# Mutations in a minibinder against a Hymenobacter STAS/SEC14 domain-containing protein

Target, a STAS/SEC14 domain-containing protein from Hymenobacter: MFFALNSVAAQIEPDFQLIRWEWAGPIVREDFRAAFEKLVTCSTAHGITRWLADISRMPPVGIDEQAWLSEMWMEQFAAAGIQAVAVIEPIALHNQLVVESILADGRRYIRVEIQFFSDIPAALDWLAGSDQQAQQLEARWEQNKAQDKWGGPHPSLPE

Starting minibinder, 91 residues: SSSSSSLRLLRESLERLRELLEAHSEDPDVKRALKRISSASPETEEEVLRLVFRAIFALLRASRRSGKGSIRYSVRAKIDGDSVSAEVEIR

Co-folded model of the target and the binder:
């Protein structure tokens, strides 16, 4: 199941209890918080235990949104039953600092294995358990993304 | 509660990361991380953990810039009451 919500594109892989999402577009305050809440509620509704969080191209997160993630969202995330998160490293240095702060601040609530990757294939291999399954998941992502055309023509073209 | 043993393990993890950073010391992100770690006096688990993440992100950037394959580092934050542990695995 593939869906797009503003700057977030996401795909649920039920056989792997996995959601893959990427942030590709601007940050608008209410949309940011709604997207992060949707990712948690969607995960609970579909029995998701594994996340691939592609934040590599996420624009710099403002201090209010950073505080909201630490103070409100992290507790919601911790309650969702997620067991493993693969994070694609953010390119923006500021967002690396945001990730550091959020994980350090929320560590009391987190019982999740988190690993950081520079590329999608390695992250999928870790989450799916084999390179063959990782390749299948990437192919489905690309197919669904091309068919959906980002919920409309080029709303946040990833290239 | 068991913060002193967690703090020691996190410091050991940071030391291993520091050695790995030194192996890539010509990279600008690695240099910046080494300076940060050298000048820091972390006193809490949270402070040490933040330096651990900075080291990891610097290594990931250096790996991407070097053109080598992905460097996969695992940081596992297990929270059991007040306890936090970190483990670093290189692939």
């Amino acid at each position: 199941m593939f869906f797009a919500l503003n700057s977030v594109a996401a795909q649920i892989e039920p056989d792997f209890q996995l959601i893959r999402w990427e942030w590709a577009g601007p940050i608008v305050r209410e949309d940011f918080r709604a997207a992060f809440e949707k990712l948690v509620t969607c995960s609970t509704a579909h029995g998701i235990t594994r996340w691939l969080a592609d934040i590599s191209r996420m624009p710099p997160v403002g201090i209010d949104e950073q505080a909201w993630l630490s103070e409100m969202w992290m507790e919601q995330f911790a309650a969702a039953g997620i067991q493993a998160v693969a994070v694609i490293e953010p390119i923006a240095l500021h967002n690396q600092l945001v990730v550091e702060s959020i994980l350090a601040d929320g560590r009391r609530y987190i019982r999740v294995e988190i690993q950081f990757f520079s590329d999608i294939p390695a992250a999928l291999d870790w989450l799916a358990g084999s390179d063959q399954q990782a390749q299948q998941l990437e192919a489905r992502w690309e197919q669904n993304k091309a068919q959906d055309k980002w919920g409309g023509p080029h709303p946040s073209l990833p290239e | 509660s068991s913060s002193s043993s967690s703090l020691r393990l996190l410091r050991e993890s940071l030391e291993r990361l520091r050695e790995l950073l030194e192996a890539h010391s010509e990279d600008p992100d690695v240099k910046r991380a080494l300076k940060r770690i050298s000048s820091a006096s972390p006193e809490t688990e949270e402070e040490v953990l933040r330096l651990v993440f900075r080291a990891i992100f610097a290594l990931l950037r250096a790996s991407r810039r070097s053109g080598k394959g992905s460097i996969r580092y695992s940081v596992r934050a297990k929270i059991d009451g007040d306890s936090v542990s970190a483990e670093v695995e290189i692939r």

The target site combined a helical face, including Q96, E100, A104 and R107, with a strand spanning R111 to F117 and neighbouring loops. The binder's third helix laid F53, I56, F57 and L60 against target F116, while its first strand reached target E113 and Q115. All structures and binding outcomes described here were computed rather than measured.

## A77->E

The A77->E mutant was a poorer predicted binder than the starting design. In the binder's first strand, A77 had only grazed target I110 and V112. The mutant could not be placed reliably, perhaps because a charge was unwelcome beside these nonpolar residues. Alanine stayed.

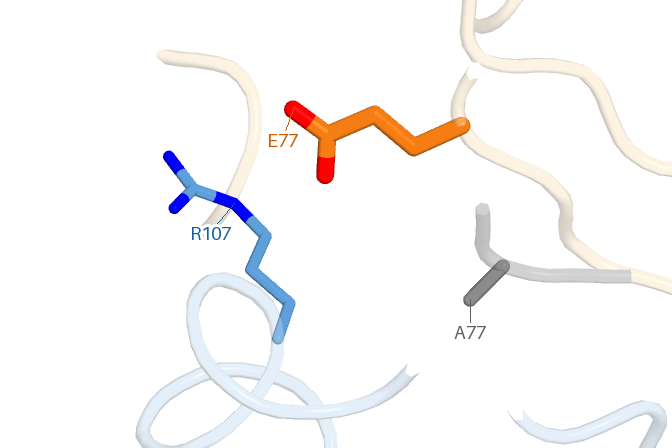
A77->E near target R107, with the mutant overlaid on the earlier pose (old side chain gray, new orange, target blue). The close-ups each come from a single predicted structure, whose polar contacts are dashed; some don't hold up in repeat predictions, and the text doesn't count them.

## R72->E and I79->T

Combining R72->E with I79->T gave a far poorer predicted binder. Binder loop residue R72 had rested on target F117, and strand residue I79 on target R107 through I110. No dependable pose emerged, so the charge reversal could not be separated from the loss of nonpolar bulk. Neither was kept.

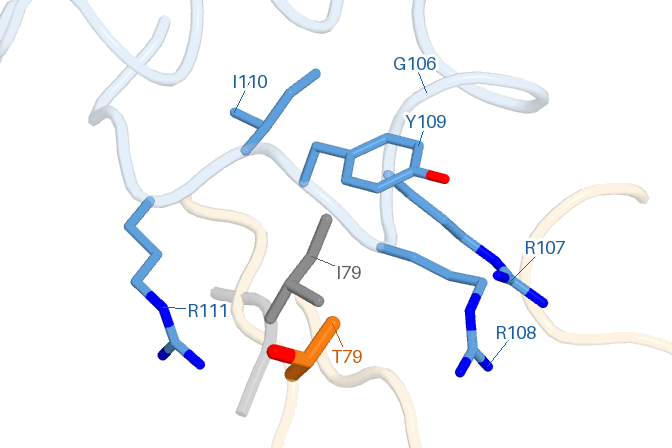
I79->T beside target G106 to R111, with the mutant overlaid on the earlier pose.

## A77->V

A77->V made a better predicted binder and became the best design so far. Where alanine had scarcely reached the target, valine packed against target F116 and formed a backbone hydrogen bond with target I114. Binder V75 also bonded to the F116 backbone. Valine favors strands and, unlike glutamate, is nonpolar, so it plausibly helped the two strands pair.

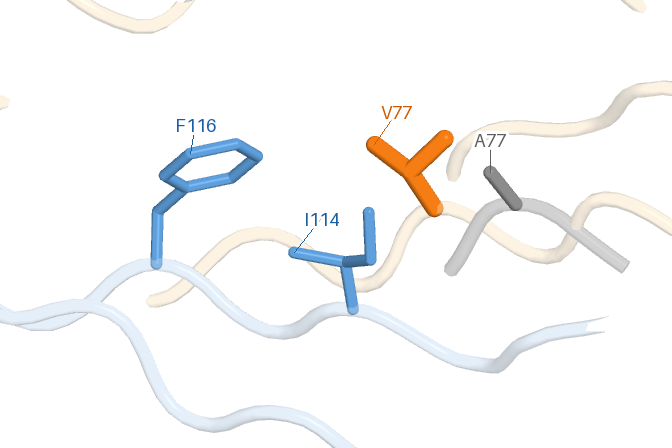
A77->V with target I114 and F116, the old binder overlaid on the new pose.

## S74->M and I79->A

With S74->M and I79->A, the design was a far poorer predicted binder, and both were discarded. In the binder's first strand, M74 still touched target Q115 but lacked serine's hydrogen bond to it. I79 had packed against target R107, I110 and V112 and paired with the V112 backbone, whereas alanine only brushed target R111. Either change could have loosened the strand.

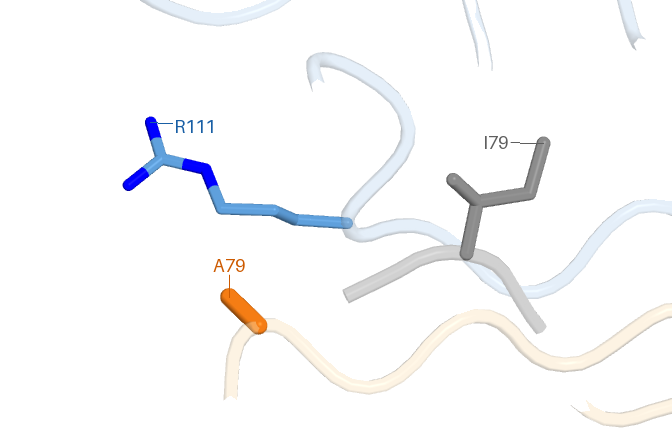
I79->A near target R111, the old binder overlaid on the new pose.

## R61->T

R61->T produced a far better predicted binder, which became the best design so far. This third-helix position exchanged arginine's hydrogen bond to the target I91 backbone for one to target E89, and binder L60 gained contact with target F117. A short polar side chain may have let the helix settle more closely, although these modest changes did not fully explain so large a gain.

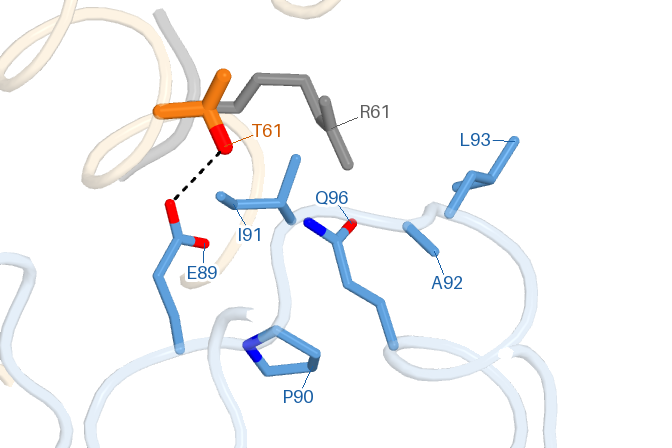
R61->T among target E89 to L93 and Q96.

## E87->K

E87->K left an essentially unchanged predicted binder and was not adopted. Neither residue at this position in the binder's second strand touched the target consistently, which probably explained the indifference to charge.

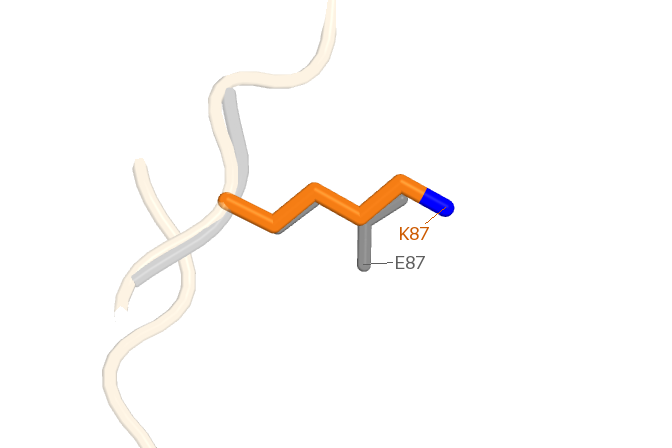
E87->K, with no target residue close enough to draw.

## S6->R and R64->K

The mutant carrying S6->R and R64->K was a poorer predicted binder and was dropped. Position 6, in the binder's first helix, made no lasting target contact either way. In the third helix, R64 had formed a salt bridge with target E89 and leaned on target S118, which lysine merely skimmed. The lost bridge was the likelier cause, though it was not tested alone.

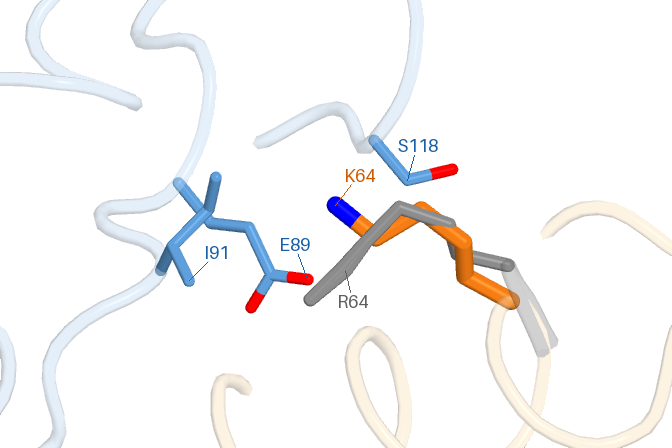
R64->K with target E89, I91 and S118.

## F57->K

A far poorer predicted binder resulted from F57->K, so phenylalanine remained. Its ring had packed against target E89, Q96, V99 and F116 from the binder's third helix. The mutant had no reliable pose, suggesting that a flexible, charged chain could not fill this partly nonpolar patch.

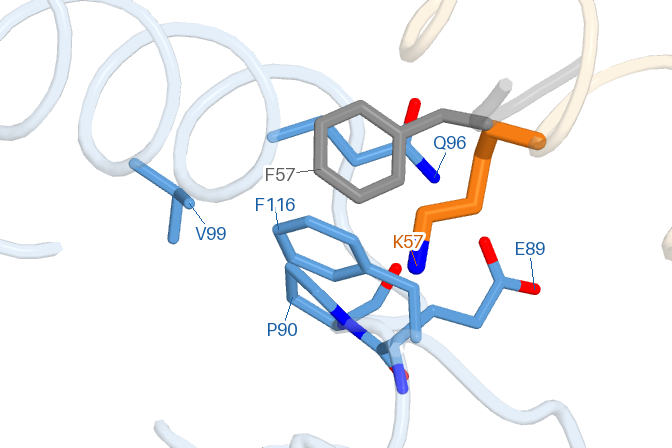
F57->K near target E89, Q96, V99 and F116, with the mutant overlaid on the earlier pose.

## L49->A and T61->E

Together, L49->A and T61->E yielded a far poorer predicted binder and were rejected. Shortening binder L49 removed its packing against target A104. Further along the helix, glutamate replaced threonine's hydrogen bond to target E89 with a close approach of two negative charges. Lost packing and repulsion may both have contributed.

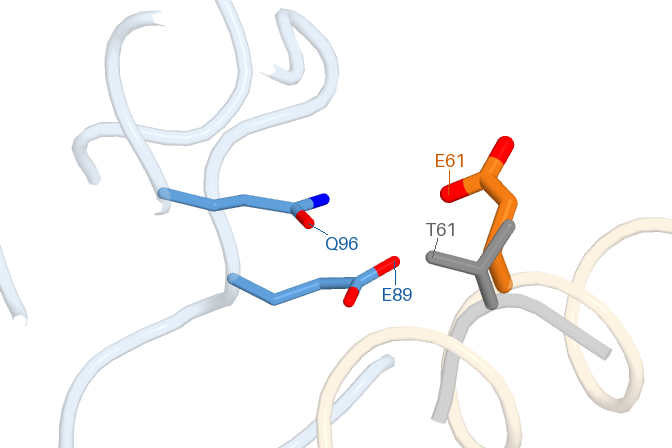
T61->E with target E89 and Q96.

## E45->D

The E45->D mutant was a comparable predicted binder and was not retained. In the binder's third helix, E45 had formed a salt bridge with target R107, which the shorter aspartate hardly reached. The bridge apparently contributed little.

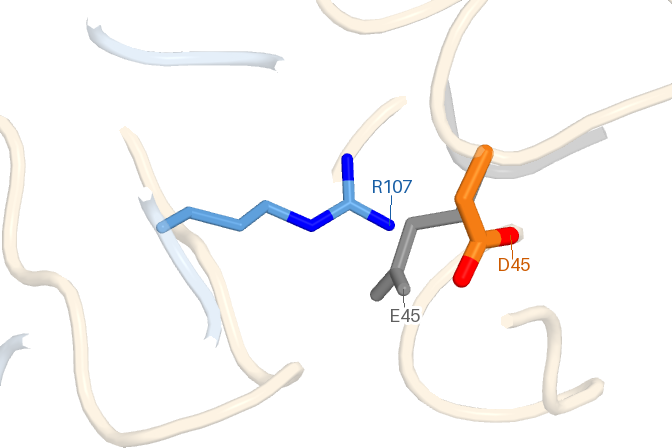
E45->D beside target R107.

## E45->I

Substituting E45->I again gave a predicted binder of similar standing, so glutamate stayed. Isoleucine packed against target R107, while binder E46 took over the salt bridge. Position 45 thus seemed to need no charge.

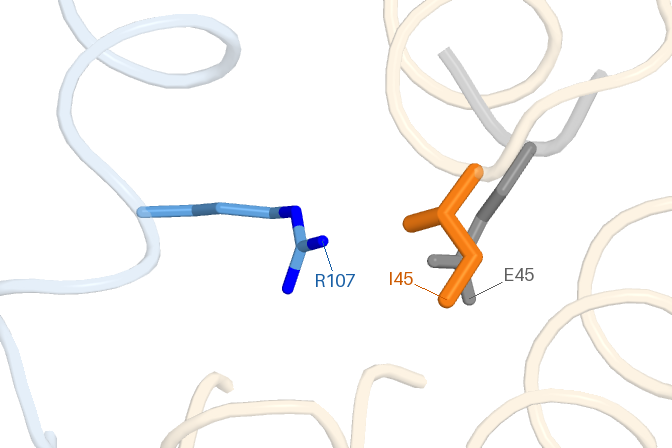
E45->I beside target R107.

## D82->G and E89->I

Pairing D82->G with E89->I gave a better predicted binder, and both entered the best design so far. Binder loop residue D82 had lightly touched target R107 and R108, whereas glycine hydrogen-bonded to R107 through its backbone. Binder position 89, in the second strand, only grazed target Q115 before and after. Glycine's flexibility offered the more evident explanation, but the mutations were not separated.

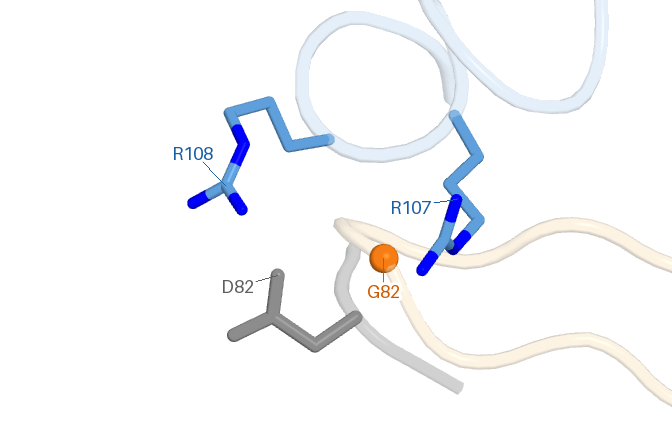
D82->G with target R107 and R108.

## R50->K

R50->K was neither a better nor a poorer predicted binder, and arginine was kept. From the binder's third helix, R50 had made salt bridges with target E100 and D105 and a hydrogen bond to target S101. Lysine retained only packing against E100. These polar links may have been dispensable, or offset by the returning bridge between binder E45 and target R107.

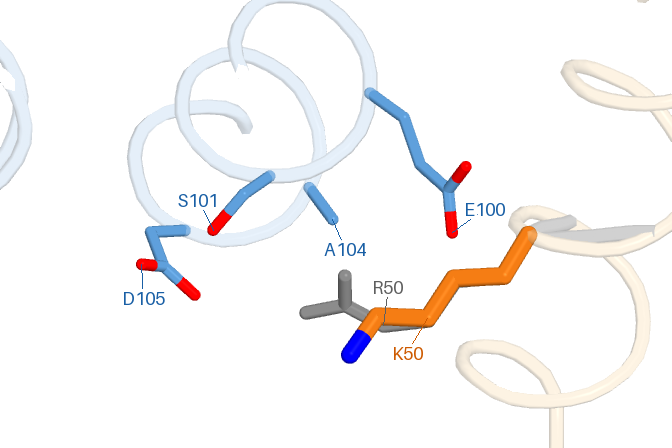
R50->K with target E100, S101, A104 and D105.

## F57->N

F57->N made a poorer predicted binder and was set aside. Asparagine still touched target Q96 but lost the ring's contacts with target E89, V99 and F116. Together with the lysine result, this suggested a need for nonpolar bulk.

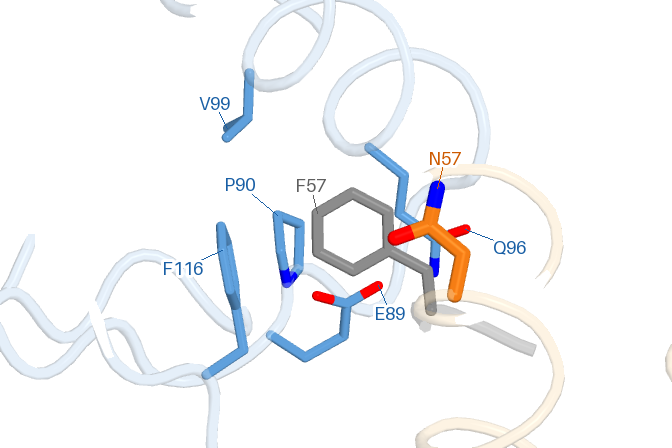
F57->N with target E89, Q96, V99 and F116.

## E46->Q and T61->E

The combination of E46->Q and T61->E was a poorer predicted binder and went no further. Glutamine removed a negative charge near target D105 from the binder's third helix and just touched target A104. Binder E61, however, again crowded the like-charged target E89 in place of threonine's hydrogen bond, possibly outweighing any relief.

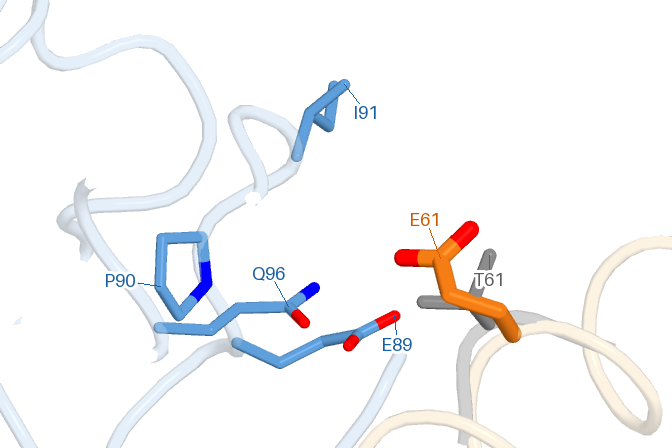
T61->E with target E89, P90, I91 and Q96.

## E46->Q and R64->K

Joining E46->Q to R64->K gave a poorer predicted binder, and neither was kept. Binder Q46 replaced the repulsion near target D105 with a hydrogen bond to target R107. Binder K64 touched target S118 but again lacked arginine's bridge to target E89. That recurring loss implicated lysine, although glutamine was not cleared.

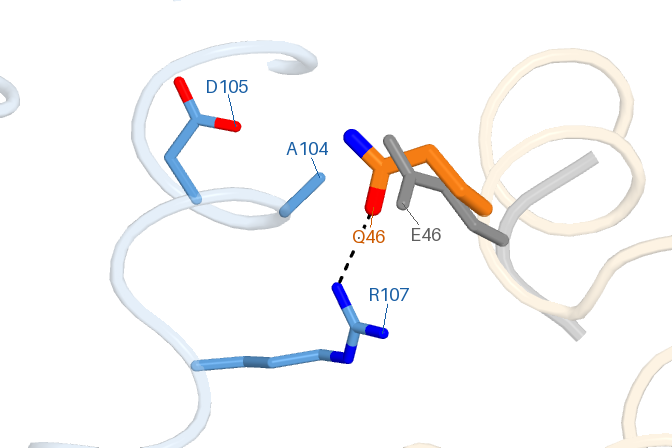
E46->Q with target A104, D105 and R107.

## G82->L

G82->L turned the design into a far poorer predicted binder, so glycine remained. The binder loop lost its backbone bonds to target R107, and leucine found no stable contact. Binder S74 also lost its hold on target Q115. The loop may have needed a conformation accessible mainly to glycine, with the disturbance spreading along the strand.

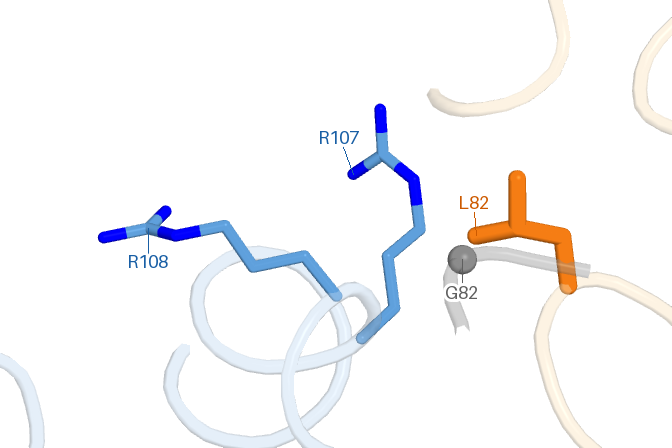
G82->L with target R107 and R108.

## I71->K

The I71->K mutant was an equivalent predicted binder and was not taken forward. Neither side chain in this binder loop engaged the target consistently, which presumably left room for a charge.

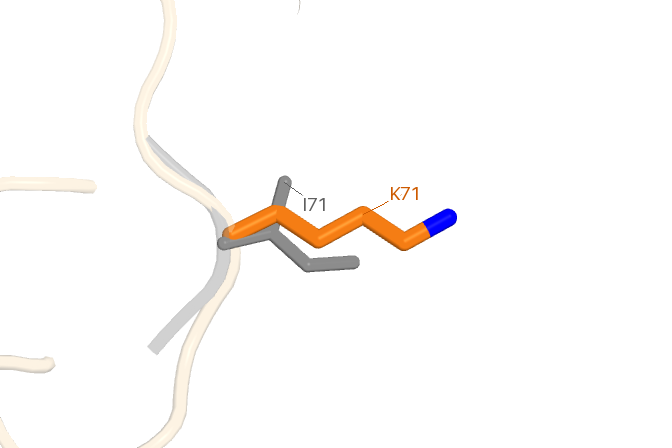
I71->K, with no target residue near enough to draw.

## The final design

The best design overall carried R61->T, A77->V, D82->G and E89->I. It was a far better predicted binder than the start, with a confidently modelled interface.

Final sequence: SSSSSSLRLLRESLERLRELLEAHSEDPDVKRALKRISSASPETEEEVLRLVFRAIFALLTASRRSGKGSIRYSVRVKIDGGSVSAEVIIR

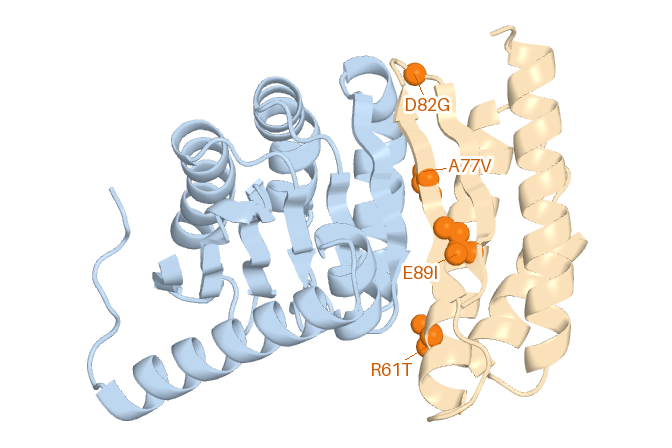
The whole final complex, with the target pale blue, the binder pale orange and side chains differing from the start as orange spheres.

## What the predictions favor

The predictions favored nonpolar packing around target F116, flanked by strand pairing. Binder F53, I56, F57 and L60 supplied that packing from the helix, with the aromatic F57 preferred over lysine or asparagine. Along the strand, binder V75, V77 and I79 paired with target F116, I114 and V112. Position 77 suited a branched nonpolar residue, and the following loop suited glycine at 82, against target R107.

Near target E89, the predictions favored a short, neutral hydrogen-bonding threonine at binder position 61. Evidence from paired mutations also supported keeping binder R64, L49, S74 and I79. Binder positions 45, 50, 71 and 87 tolerated the substitutions tried. The changes to avoid were polar or charged residues at 57, glutamate at 77, leucine at 82 and, probably, a negative charge at 61.